User: The target is a helix-turn-helix transcriptional regulator from Carnobacterium: MTTFDRIKKLADEHKISIAELERKLEFGNGIIRRWDKQNPASDKIVKVANFFDVTTDYLLGREADNKELTENDLSVLFRLNTDGLSEDKKKKVKEEMTRFMKYVIEDLKDDD

The starting nanobody is: EVQLVESGGGLVQAGGSLRLSCVASGITVSGRFLAWYRQPPGNERDWVATITRKGTHYADSVKGRFTVSRDNAKNTLYLQMNSLEPEDTATYYCWDLATWIWGQGTLVTVSS

Expert: All structures and outcomes here come from a prediction model and may differ from real binding.

User: What does T28K+L97F do to the nanobody, numbering sequentially along each chain?

Expert: It is a poorer predicted binder, so the start remains the running best. Neither design is placed confidently on the target, leaving no contacts to explain these CDR1 and CDR3 mutations.

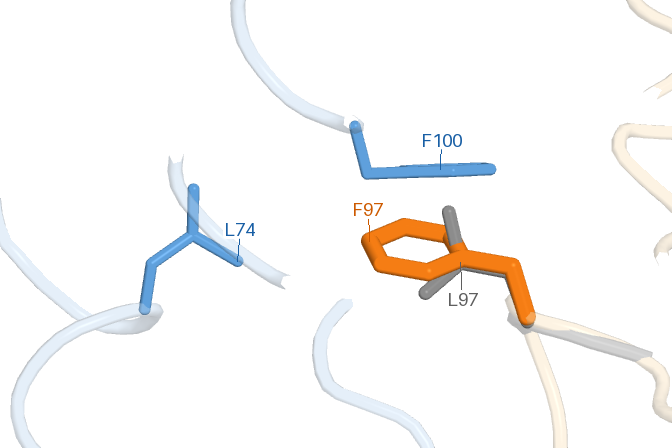
L97F near target Leu74 and Phe100, with the old binder overlaid on the new pose; old side chains are gray, new ones orange and target residues blue. The close-ups each come from a single predicted structure, whose polar contacts are dashed; only those that persist from model to model count as bonds in the text.

User: And R53N+K54Y, in CDR2?

Expert: Computed binding goes down, and the start stays. Two positive charges are removed, but the binder's position remains too uncertain to say why that might matter.

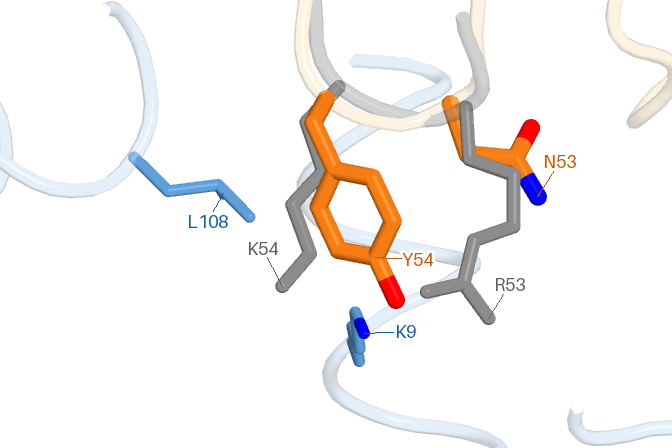
R53N+K54Y near target Lys9 and Leu108, with the old binder overlaid on the new pose.

User: What about T28L+A98R?

Expert: This candidate is expected to be a far stronger binder and becomes the running best. A well-defined complex appears. Leu28 in CDR1 rests against target His14, Phe51 and Phe52, with a backbone hydrogen bond to Phe51. Arg98 in CDR3 lies against target Asp53 and Val54, forming a salt bridge and a hydrogen bond to the Asp53 backbone. A hydrophobic side chain meets aromatic rings and a positive charge meets an acid, so either or both could account for the gain.

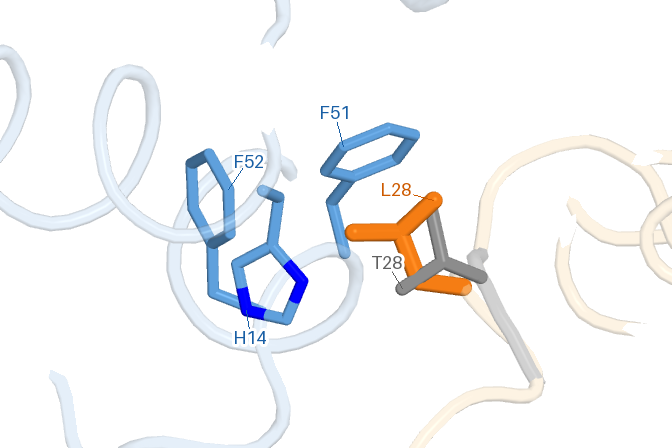
T28L beside target His14, Phe51 and Phe52, with the old binder overlaid on the new pose.

User: How does G55R+T99N compare with that?

Expert: It is inferior by the score and is dropped. In CDR2, Arg55 forms a salt bridge with target Asp110, where glycine had no consistent contact. In CDR3, Asn99 hydrogen-bonds to target Asn50, which threonine only leaned on. However, as other contacts shift, binder Trp47 and Trp95 leave target Phe100 and Met97, respectively, which may outweigh the polar gains.

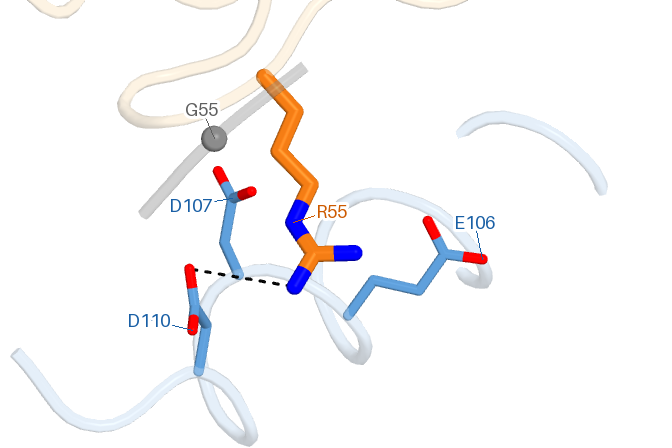
G55R with target Glu106, Asp107 and Asp110.

User: What happens with G31R+T99N?

Expert: Computed binding is essentially unchanged, and the running best stands. Gly31 in CDR1 only grazed target Asp53, whereas Arg31 forms a salt bridge with target Glu68. Binder Asn99 again hydrogen-bonds to target Asn50, and Arg98 rearranges its contacts. The new bonds bring no evident net benefit.

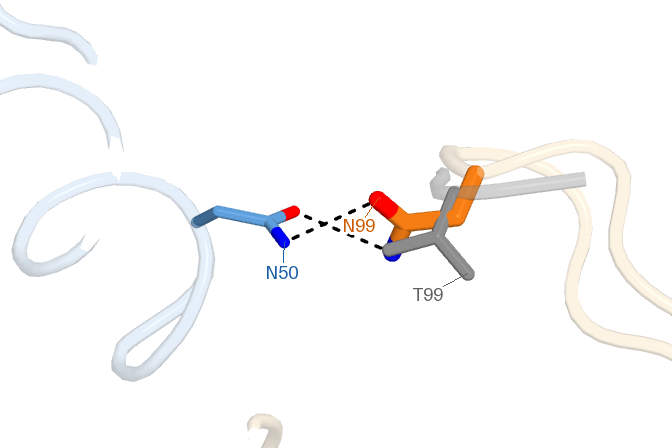
T99N with target Asn50.

User: And R32K+L97W?

Expert: The pair is expected to reduce affinity sharply and is discarded. The binder no longer docks reliably. Its Arg32 had hydrogen-bonded to the backbone of target Asn50 and Phe51, while Leu97 nestled among target Leu69, Leu74, Leu77, Phe100 and Met101. Lysine may not reproduce those bonds, or tryptophan may be too bulky.

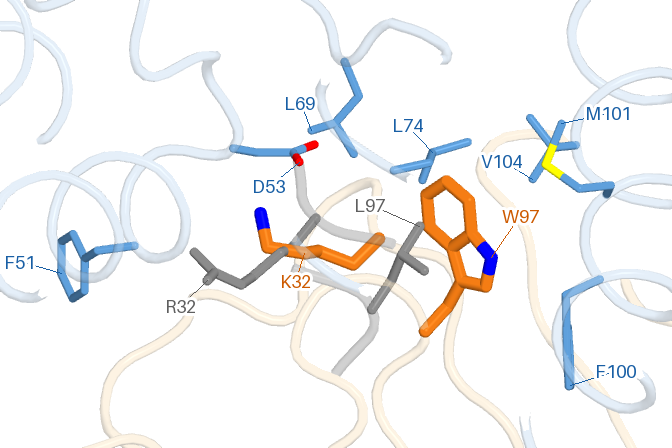
R32K+L97W with target Phe51, Asp53, Leu69, Leu74, Phe100, Met101 and Val104.

User: What does L97F+T99N give?

Expert: A better predicted binder, which becomes the running best. Binder Phe97 keeps target Leu74, Phe100 and Met101, and exchanges Leu69 and Leu77 for Phe78. Binder Asn99 hydrogen-bonds to target Asn50. The ring plausibly suits this aromatic, hydrophobic patch, though the two mutations share the credit. L97F also appeared in the first candidate, but without Leu28 and Arg98.

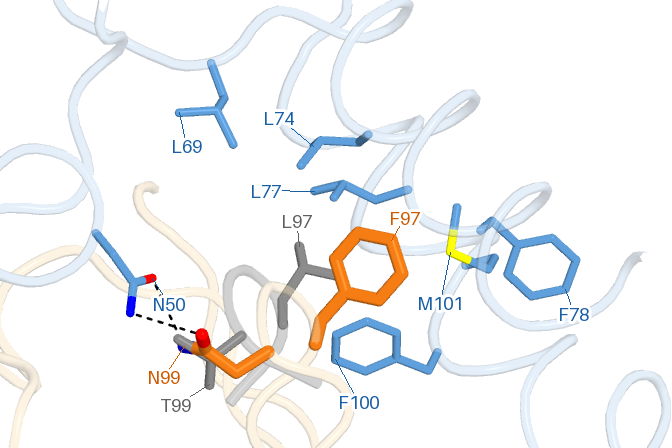
L97F+T99N with target Asn50, Leu74, Phe78, Phe100 and neighbors.

User: How about G31R+T52G?

Expert: Computed binding goes up, and both mutations join the running best. Binder Arg31 gains the salt bridge with target Glu68. In CDR2, Thr52 touched target Tyr103 and hydrogen-bonded to Asp107, while Gly52 hardly reaches Asp107. Yet binder Gly55 now bonds to Asp107 through its backbone, and Arg53 meets target Leu108. Removing the side chain may let the loop settle differently, although neither mutation is tested alone.

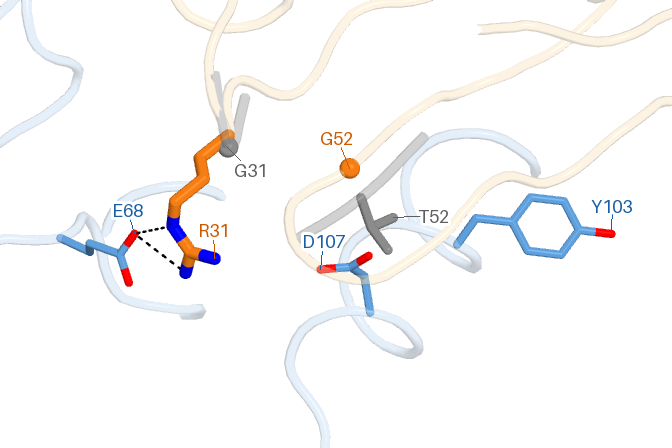
G31R+T52G with target Glu68, Tyr103 and Asp107.

User: What if CDR3 takes F97L+R98A?

Expert: The candidate is far inferior by the score and is set aside. No dependable complex remains. The binder gives up the ring beside target Phe78, along with Arg98's salt bridge to target Asp53 and hydrogen bonds to Asn50 and the Val54 backbone. Leu97 docked well in earlier designs, so losing arginine is the likelier cause.

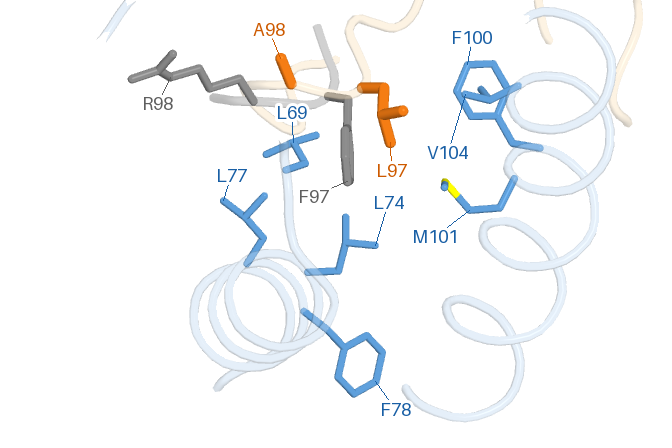
F97L+R98A with target Leu74, Phe78, Phe100 and neighbors.

User: And G52D+N99Y?

Expert: It is expected to be a much weaker binder, so the running best holds. Its placement becomes uncertain. Binder Asp52 would bring negative charge near target Asp107, which glycine just brushed, and Tyr99 replaces the small amide bonded to target Asn50. Repulsion and crowding are both plausible.

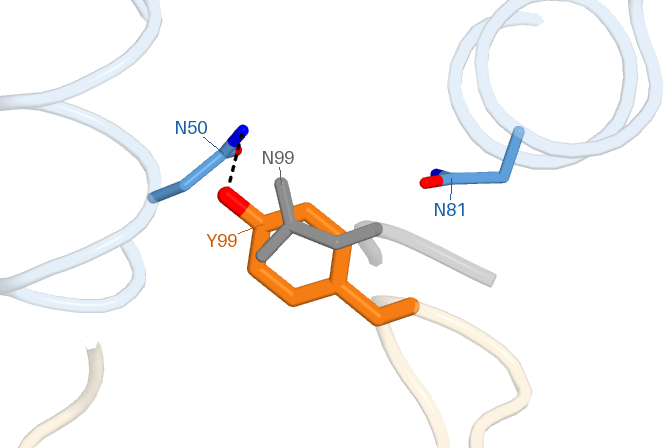
N99Y with target Asn50 and Asn81.

User: What about R31L+N99Y?

Expert: Computed binding goes down steeply, and neither mutation is kept. The model finds no convincing arrangement. Binder Leu31 cannot form arginine's salt bridge with target Glu68, but earlier designs docked without it. That points toward Tyr99, shared with the previous candidate, as a poor replacement for the asparagine bonded to target Asn50.

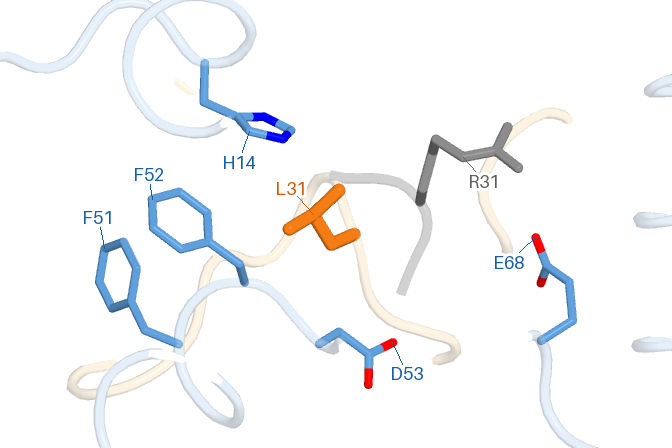
R31L with target His14, Phe51, Phe52, Asp53 and Glu68.

User: How does I27V+F97L fare?

Expert: It is a poorer predicted binder and is not carried forward. Val27 in CDR1 touches target Asn50 as isoleucine did. Binder Leu97 picks up target Leu77 and Val104 but loses Phe78, consistent with a preference for phenylalanine, though valine may contribute. The complex survives here, which further implicates R98A in the earlier collapse.

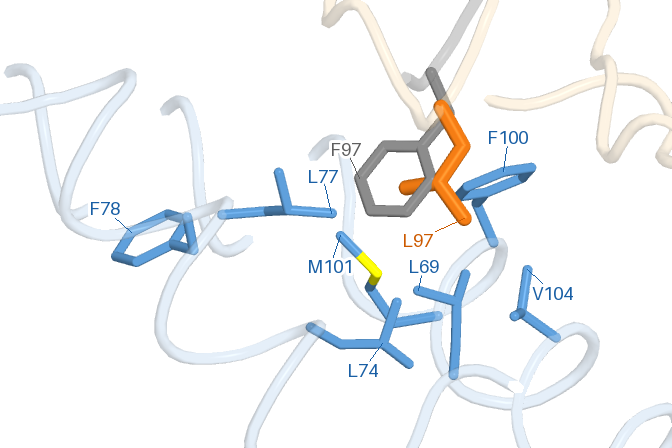
F97L with target Leu74, Leu77, Phe78, Val104 and neighbors.

User: And G26T+G52K?

Expert: These mutations are expected to reduce affinity greatly, and the running best is retained. The docking is no longer trustworthy. Binder Gly26 in CDR1 skimmed target Leu25, Asn50 and Phe51, and Gly52 skimmed Asp107. Either site may need little bulk or a flexible backbone; a charge complementary to Asp107 is not enough to rescue the pair.

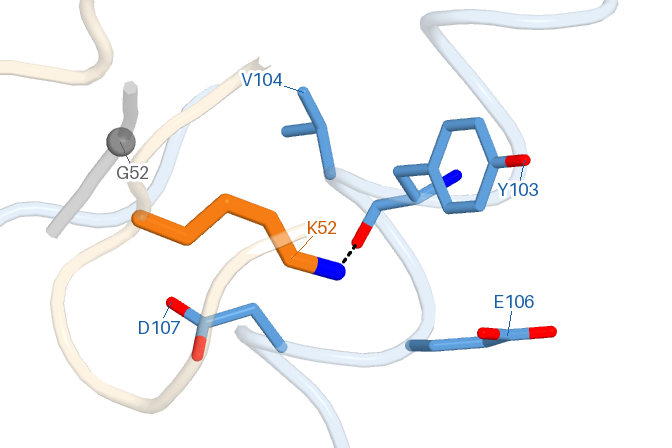
G52K with target Tyr103, Val104, Glu106 and Asp107.

User: What does R31S+R98S do?

Expert: It makes a far poorer predicted binder, with no settled orientation, and is dropped. Neither serine can replace the binder's salt bridges, from Arg31 to target Glu68 and from Arg98 to target Asp53. Since Gly31 was tolerated, position 98 is again the stronger suspect.

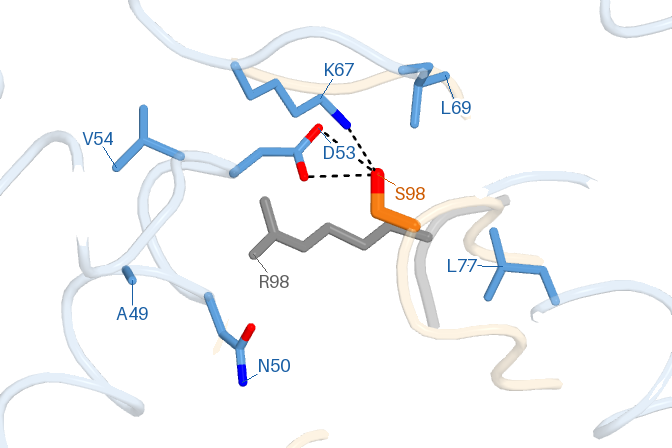
R98S with target Asn50, Asp53, Val54, Leu69 and neighbors.

User: And G26D+F33N, both in CDR1?

Expert: Computed binding goes down by a large margin, so nothing carries over. Binder Asp26 presses on target Leu25, which glycine only grazed. Binder Phe33 had covered target Leu74, Val104, Asp107 and Leu108, whereas Asn33 makes no lasting contact. Losing that largely hydrophobic packing probably matters, though the aspartate may also cost something.

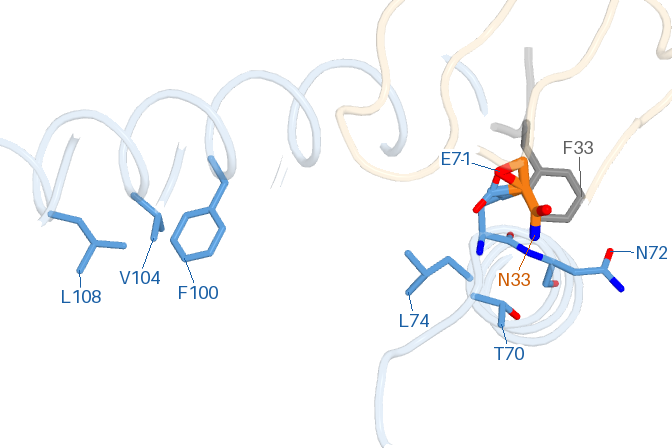
F33N with target Leu74, Phe100, Val104, Leu108 and neighbors.

User: What about K54R+R98Y?

Expert: It is expected to be a far weaker binder and is not adopted. The model cannot place it with confidence. Binder Lys54 had hydrogen-bonded to target Asp107 and the Lys109 backbone, and arginine at least preserves its charge. Tyr98 cannot form the salt bridge with target Asp53, making it the more likely cause.

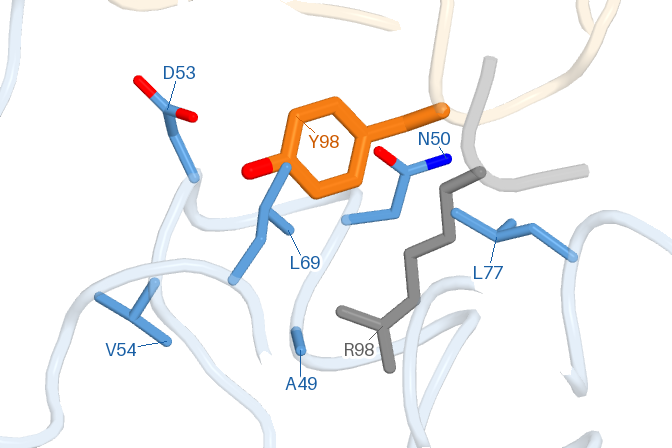
R98Y with target Asn50, Asp53, Val54, Leu69 and neighbors.

User: Which design is best overall?

Expert: The one with T28L+G31R+T52G+L97F+A98R+T99N, a far better predicted binder than the start, with a confidently modelled interface: EVQLVESGGGLVQAGGSLRLSCVASGILVSRRFLAWYRQPPGNERDWVATIGRKGTHYADSVKGRFTVSRDNAKNTLYLQMNSLEPEDTATYYCWDFRNWIWGQGTLVTVSS

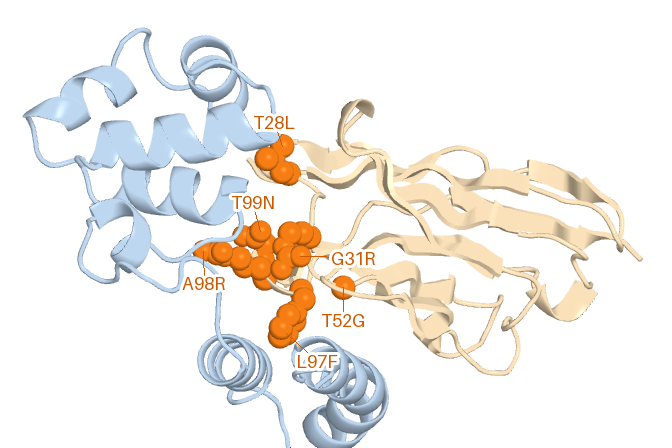
The whole final complex, with the target pale blue, the binder pale orange and side chains that differ from the start as orange spheres.

User: What does this target want from a binder?

Expert: The predictions favor hydrophobic packing bordered by positive charge. Binder Leu28 suits target His14, Phe51 and Phe52. Binder Phe33 and Phe97, together with Trp95 and Trp100, cover the target surface around Leu74, Phe78, Met97, Phe100 and Val104. Arginine at binder position 98, facing target Asp53, has the most consistent support, while Arg31 and Arg53 pair with target Glu68. The favored design also has Arg32 and a compact Asn99 bonding to target Asn50, and glycine at 52, with neighboring backbone groups bonding to target Asp107.

The predictions argue against replacing binder Arg98, putting tyrosine at 99 or a charged residue at 52, making 33 small and polar, or enlarging 97 to tryptophan. Each warning rests on paired mutations and is therefore an inference. An extra salt bridge is not enough to guarantee better computed binding, especially if hydrophobic packing is lost elsewhere.